Our starting design was a helical minibinder of 85 residues, modelled against an archease domain-containing protein from a Euryarchaeota archaeon.

The target sequence: MDPRMGHQMASKKWEVIPTTADVGFMAHAATIPELFMVASTALQCIRLGLEPGETLPGSNGDNIVLELKKSQRLDRDLVVWLEEINWIAESKTAAVHIQSVNYDKDVLHASGVLCNDIFLDPVIEVKAVTFHELELSEVFSDSGKVLGYRAKVILDV

The starting binder: GIVERFKKLLEEEKYEEAFKLVKEAVEKGELSKQEGKLMFFALIRTIVRRGVKKEHLEIIKSSLLKAFKGETFERIAEKQLERLQ

Here is the predicted structure of the unmutated complex.
């Protein structure tokens, strides 16, 4: 394990992957629900031009519940999830603060707060969450124990 | 408050006054750096949506510098705005 990579995972939950025409992120989490929450934060921060480590702004708004049918593939479910988050953020000019995710049964269930009480105009308009170079993998310790999950997502901007 | 004053200045197309309001509020600690960054973005987007004129170029540049200088998205944001002009 690269010591520099270990320190970054401890201090940041996501980082930016710049590309020539588009932008992406790498998200890190200990659990699948947390991975979906971190990825949602990464996408929305990129939309607002916010750096890794900044919090998604806003504090007040209506409760929101999301239910999405799961597929047999976790990586595809992540893309569908992010497309739904992006659609809500763009269509309502809002931030979607996800408070919980349950990924156990046939339905992904999430709850949170839809905030639009401050300036949430996009800096970067995300046209689509793509399958391009999509990666979702487990992270292992030296002994083979699963430490967590990592996802690479490229956004069409 | 500051947000209501800012919105009114944008409605009145008083972009230099809107810029100064945000800049001074951040300097005084009345707005956080993040809040200021978001409001500078809102100022730029408002000008772009209404149509950029030559007299707006300096305020757009100043707002970009206050919001982005030295940050990850500086170049991407600049390119996004150039495509709209």
């Amino acid at each position: 394990m690269d010591p520099r990579m270990g320190h970054q995972m401890a201090s940041k939950k996501w980082e930016v992957i710049p590309t020539t025409a588009d932008v992406g992120f790498m998200a890190h989490a200990a659990t699948i629900p947390e991975l979906f929450m971190v990825a949602s934060t990464a996408l929305q921060c990129i939309r607002l031009g916010l750096e890794p480590g900044e919090t998604l702004p806003g504090s007040n708004g209506d409760n929101i519940v999301l239910e999405l049918k799961k597929s047999q593939r976790l990586d595809r479910d992540l893309v569908v999830w992010l497309e739904e988050i992006n659609w809500i953020a763009e269509s309502k000019t809002a931030a979607v603060h996800i408070q919980s995710v349950n990924y156990d049964k046939d339905v992904l269930h999430a709850s949170g707060v839809l905030c639009n009480d401050i300036f949430l105009d996009p800096v970067i308009e995300v046209k689509a969450v793509t399958f391009h170079e999509l990666e979702l993998s487990e992270v292992f310790s030296d002994s083979g124990k699963v430490l967590g999950y990592r996802a690479k997502v490229i956004l069409d901007v | 408050g500051i947000v209501e004053r800012f919105k009114k200045l944008l409605e009145e197309e008083k972009y230099e006054e809107a810029f100064k309001l945000v800049k001074e509020a951040v300097e005084k600690g009345e707005l956080s750096k993040q809040e200021g960054k978001l409001m500078f973005f809102a100022l730029i987007r408002t000008i772009v949506r209404r149509g950029v004129k030559k007299e707006h170029l300096e305020i757009i540049k100043s707002s970009l510098l206050k919001a982005f200088k030295g940050e990850t998205f500086e170049r991407i944001a600049e390119k996004q705005l150039e495509r709209l002009q």

The structures and binding effects that follow, however believable, were all computed and never measured.

The binder sat mostly on target loops. Its helices 1 and 3 gathered around the target's Phe119, while helix 5 and the loop before it lay against the target's Val16, Glu51 and Ile124. A script mutated the binder, each time working from the best design so far, which we'll call the template.

We began with T72P, F73L and A77I, and predicted affinity was higher. In the binder's loop, Pro72 stayed against the target's Val16 but gave up threonine's hydrogen bonds to Glu51. On helix 5, Leu73 covered less of the target than phenylalanine had, whereas Ile77 reached the target's Val123 and Ile124, which alanine had hardly approached. That added nonpolar contact may have helped, though the mutations came together and none can take the credit. This design became the template.

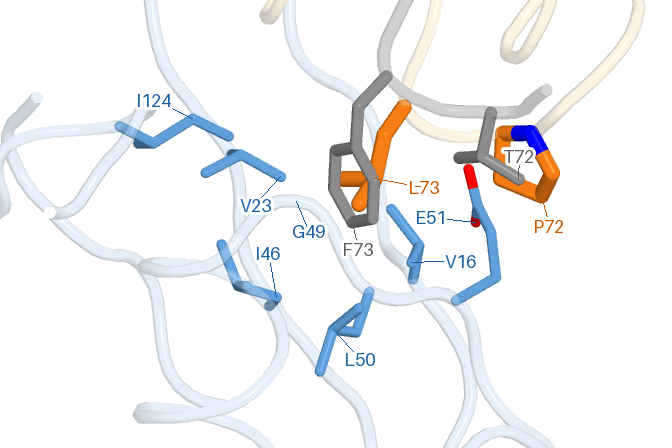
F73L and T72P near the target's Val16, Gly49 and Glu51, with old side chains in gray, new ones in orange and target residues in blue. Throughout, dashed lines are the polar contacts of just the one model drawn; the description keeps to bonds found in a majority of the models.

Next came A42I, which was predicted to be severely damaging. In the starting model, this helix 3 alanine had rested against the target's Phe119. With isoleucine, the complex could not be modelled reliably. Presumably a branched side chain was too bulky for a space that suited a methyl group.

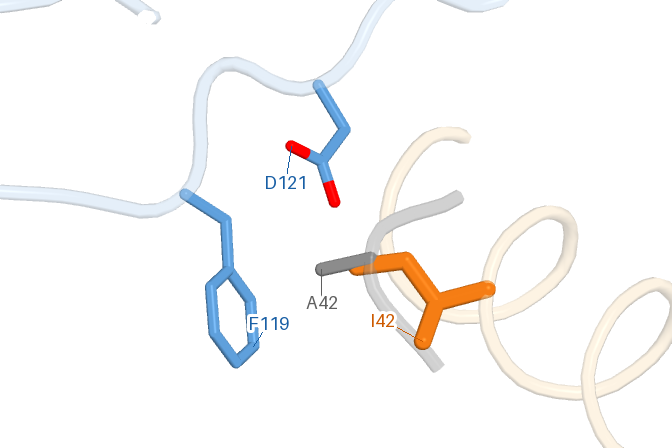
A42I beside the target's Phe119 and Asp121.

Q34E, F41L, R75Q and R83Q together were predicted to destabilize the complex greatly. The binder's Gln34 and Arg75 had hydrogen-bonded to the target backbone at Thr55 and Thr20. Its Phe41 had lain against the target's Leu48, Gly49 and Val123, and its Arg83 had bonded to the target's Val157 backbone, despite a like charge nearby at Lys127. No dependable pose emerged. Lost hydrogen bonds and a lost aromatic ring were both plausible causes.

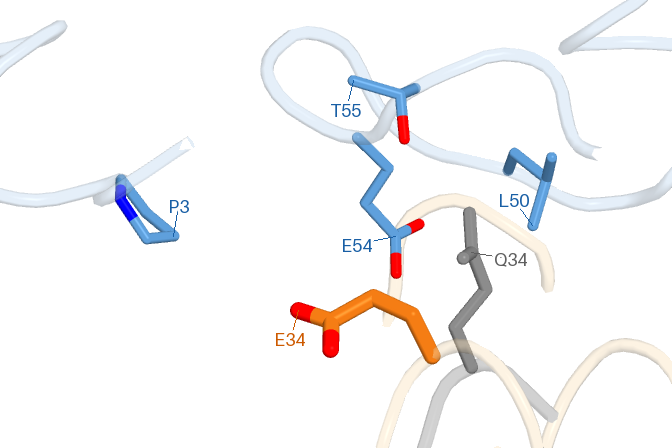
Q34E, laid onto the earlier design's pose, near the target's Leu50, Glu54 and Thr55.

With V3K, on helix 1, predicted affinity was higher. Lysine leaned on the target's Phe119 just as valine had, something its long hydrocarbon stem allows. Elsewhere, the binder's Lys37 picked up a hydrogen bond to the target's Gly49 backbone. Added positive charge may have suited this acidic surface, but the local contacts offered no clear explanation. Lys3 joined the template.

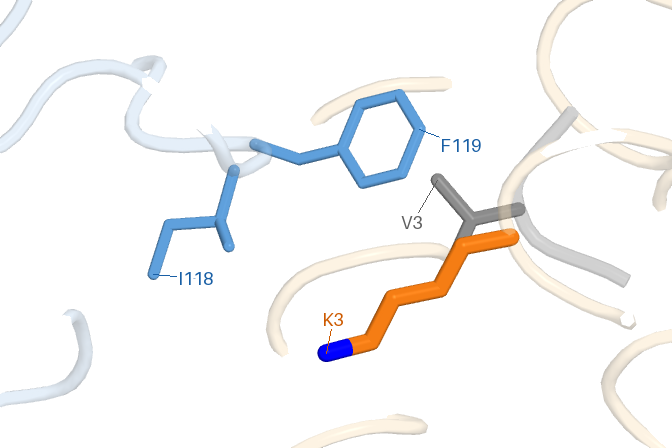
V3K next to the target's Ile118 and Phe119.

L73Y was predicted to be highly damaging. Leucine had touched the target's Val16, Gly49 and Glu51, with a backbone hydrogen bond to Glu51. Tyrosine reached further, to the target's Val23, Ile46 and Ile124, and bonded to its Leu50 backbone, but lost Glu51. So a broader footprint did not bring a better prediction. Perhaps the ring crowded the site, or its hydroxyl was costly to bury.

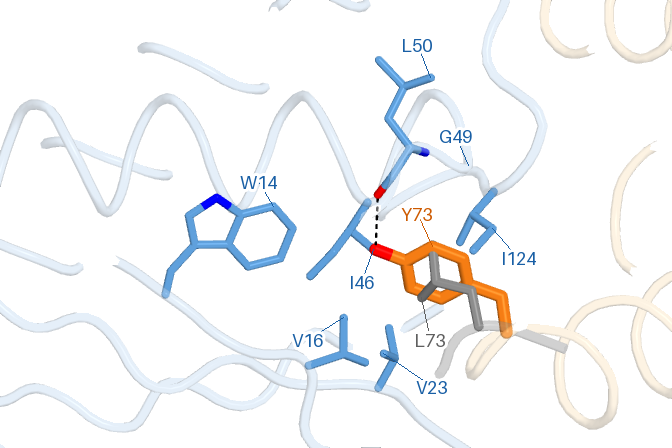
L73Y among the target's Val16, Val23, Ile46, Leu50 and Ile124.

For F41H, E71L and I77K, predicted affinity was far lower. The binder's Phe41 and Ile77 had made nonpolar contacts around the target's Val123 and Ile124, while its Glu71 had sat against the target's Glu51. The new design had no trustworthy placement. Putting polar groups on a greasy patch was a likely cost, one that removing the repulsion at position 71 could not offset.

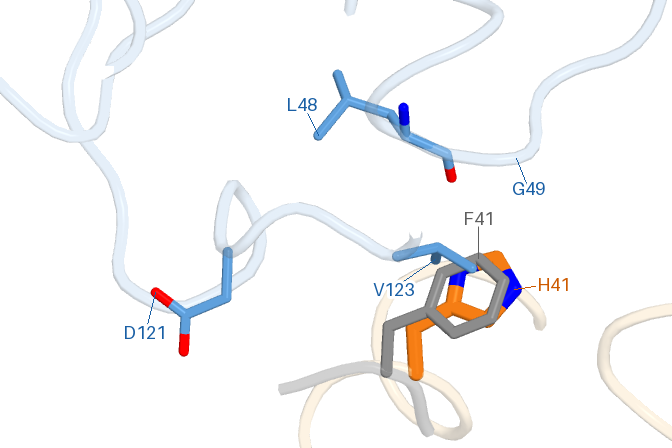
F41H near the target's Leu48, Gly49 and Val123.

Then came E71K, predicted to stabilize the complex. Glutamate in this binder loop had placed one negative charge beside another, the target's Glu51. Lysine kept the contact and reversed the charge. No salt bridge appeared, so relief of repulsion was the simplest reading. The binder's Arg45 slipped off the target's Asp121, but the design still took over as the template.

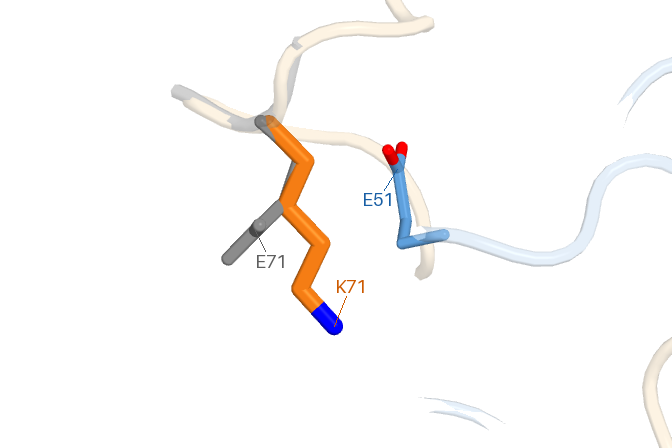
E71K alongside the target's Glu51.

The combination of F68Y, P72S, E78K and Q80K was predicted to be tolerated, with affinity about unchanged. On helix 4, Tyr68 added a hydrogen bond to the target's Gly49 backbone, which phenylalanine had only touched, and the binder's Ser72 restored hydrogen bonding to the target's Glu51. Lys80 lay on the target's Ile124 as glutamine had, and binder position 78 stayed clear of the interface. Meanwhile, helix 5 lost contact with the target's Val23 and Val123. Gains and losses may have cancelled, and the template was retained.

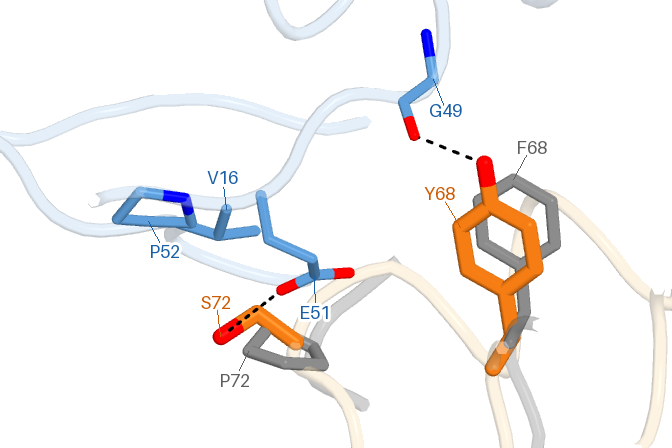
P72S and F68Y with the target's Val16, Gly49 and Glu51.

L73Y, now on the template carrying Lys71, was predicted to destabilize the complex, though less drastically than before. Tyrosine again spread toward the target's Ile46 and Ile124 and gave up leucine's backbone bond to Glu51. The binder's Lys71 also lost touch with that target glutamate, suggesting that the ring disturbed the seating of the neighboring loop.

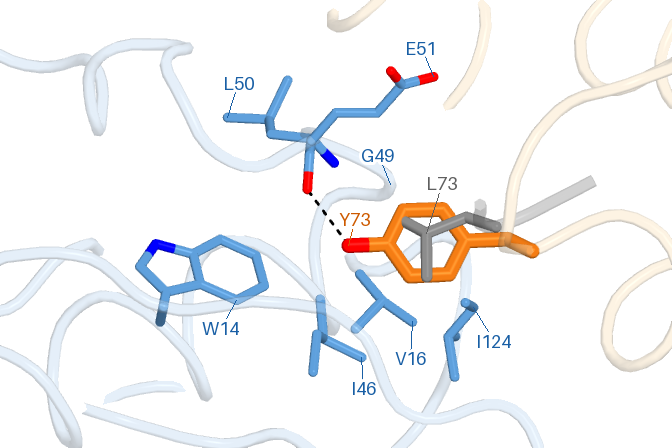
L73Y with the target's Val16, Ile46, Leu50, Glu51 and Ile124.

L31I, R45S, E58P and F68Y were jointly predicted to be advantageous. On helix 3, Arg45 had by now only grazed the target, whereas the much shorter serine hydrogen-bonded to the target's Asp121. The binder's Tyr68 again bonded to the target's Gly49 backbone. Binder positions 31 and 58 made no lasting contact before or after. The new hydrogen bonds were an appealing explanation, but no mutation was tested alone, and F68Y had also been part of a neutral design. The whole set entered the template.

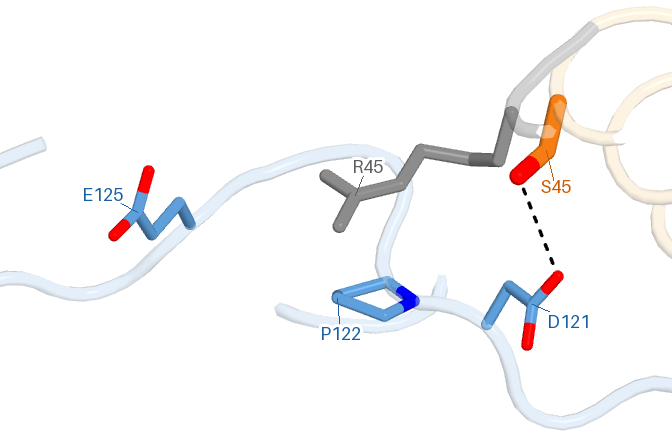
R45S by the target's Asp121, Pro122 and Glu125.

With L73V, predicted affinity was much lower. Leucine had spanned the target's Val16, Gly49 and Glu51, and with valine no convincing pose was found. Valine is also nonpolar, but it is shorter and branches closer to the backbone, so it probably filled this spot poorly and sat less comfortably in the helix.

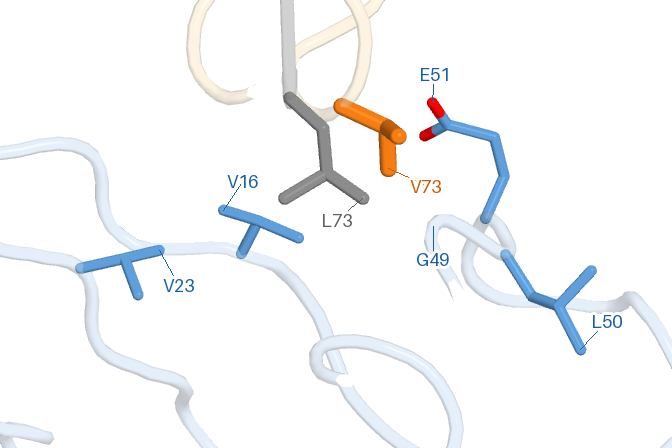
L73V near the target's Val16, Gly49 and Glu51.

L38K was predicted to destabilize the complex severely. This helix 3 leucine had nestled against the target's Leu50 and Pro57, and the lysine design could not be placed with any certainty. Those nonpolar neighbors would offer a charged amine little in exchange for the water it must shed.

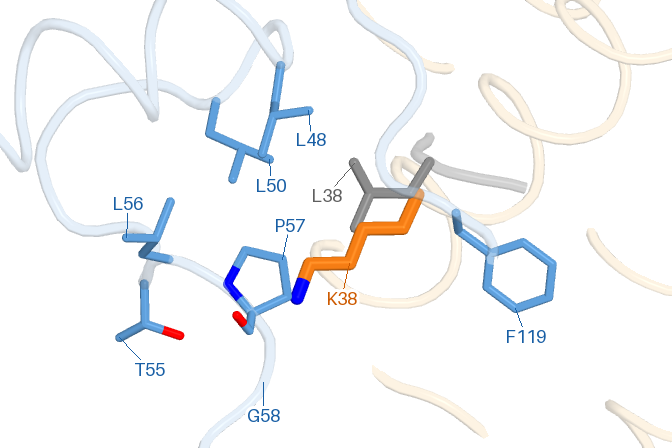
L38K, laid onto the earlier design's pose, near the target's Leu50 and Pro57.

Predicted affinity was far lower for L38E, F41I and R75Q, and the pose was unresolved. These mutations put a negative charge where leucine had met the target's Leu50 and Pro57, removed the ring lying along its Asp121, Pro122 and Val123, and replaced the arginine bonded to its Thr19 and Thr20 backbone. Any of them could have mattered, although the result fitted the idea that binder position 38 disfavored either charge.

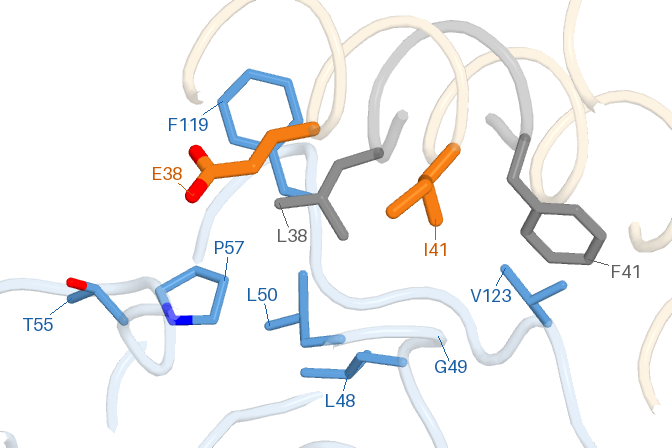
F41I and L38E with the target's Leu50, Pro57, Phe119 and Val123.

F41S, K79R and Q80I were predicted to be very damaging. The binder's Ser41 bonded to the target's Leu48 backbone and still touched Val123, but lacked phenylalanine's reach to Asp121 and Pro122. On helix 5, Arg79 traded lysine's bond to the target's Thr20 backbone for contact with Ala21, and Ile80 stayed on the target's Ile124. The binder's Ser45 and Arg75 also lost hydrogen bonds, though its Arg49 gained a salt bridge to the target's Asp121. Suspicion fell again on losing the ring, without isolating it.

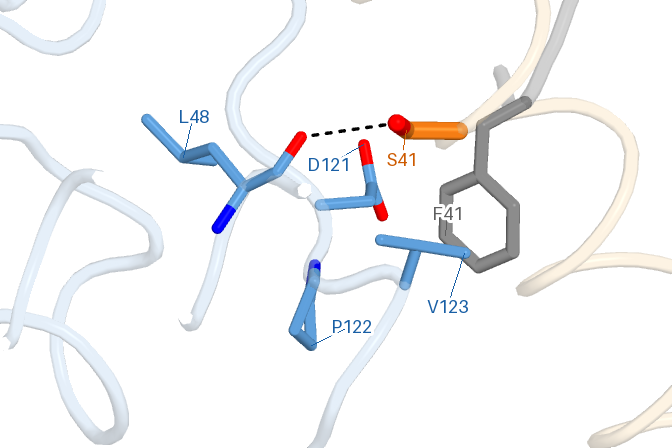
F41S among the target's Leu48, Asp121, Pro122 and Val123.

L73N was predicted to be strongly damaging, and it left no credible pose. Asparagine is close to leucine in size, but it offered a polar amide where leucine had set hydrocarbon against the target's Val16. Together with valine and tyrosine, it suggested that both shape and nonpolar character counted here.

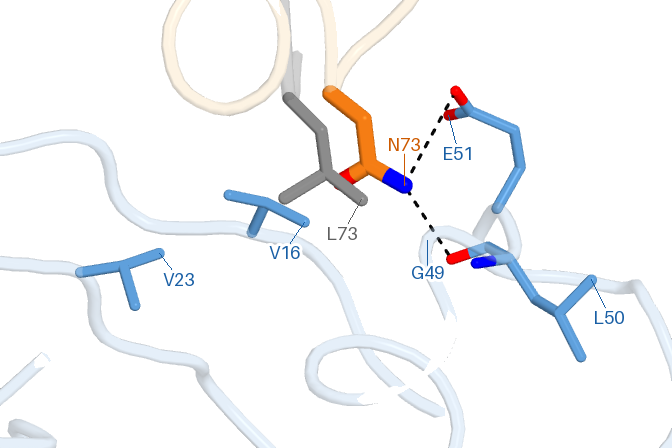
L73N beside the target's Val16, Gly49 and Glu51.

The best design overall was therefore the template carrying V3K, L31I, R45S, E58P, F68Y, E71K, T72P, F73L and A77I. Its predicted affinity was far higher than the starting design's, and its interface was modelled with confidence.

Its sequence: GIKERFKKLLEEEKYEEAFKLVKEAVEKGEISKQEGKLMFFALISTIVRRGVKKEHLPIIKSSLLKAYKGKPLERIIEKQLERLQ

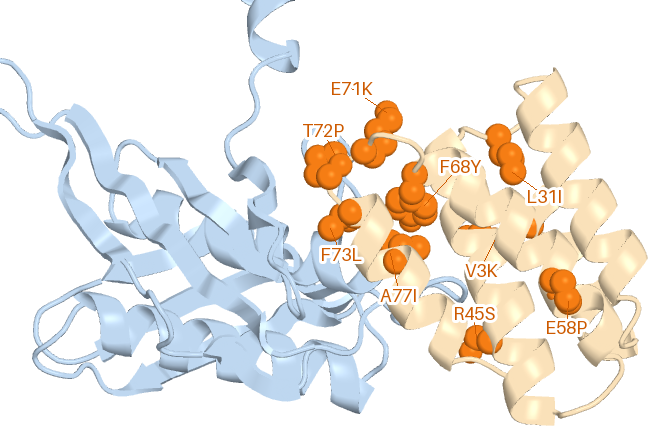
The final complex, with the target in pale blue, the binder in pale orange and side chains that differ from the start as orange spheres.

So what did this target want? The predictions favored a nonpolar core: binder Leu38 against the target's Leu50 and Pro57, Leu73 against its Val16, and a small Ala42 near its Phe119. The best design also kept Phe41 and Ile77 on the target's Val123 and Ile124 patch, though these were only ever changed alongside other positions.

Around that core, the predictions favored lysine at binder position 3, beside the target's Phe119, and at 71, facing its Glu51. Hydrogen-bond donors at binder positions 34, 45, 68 and 75 accompanied the best result, with their separate contributions unknown. The predictions argued against charge at 38, bulk at 42, a negative charge at 71, and tyrosine, valine or asparagine at 73, and every design that gave up Phe41 was predicted to bind far more weakly.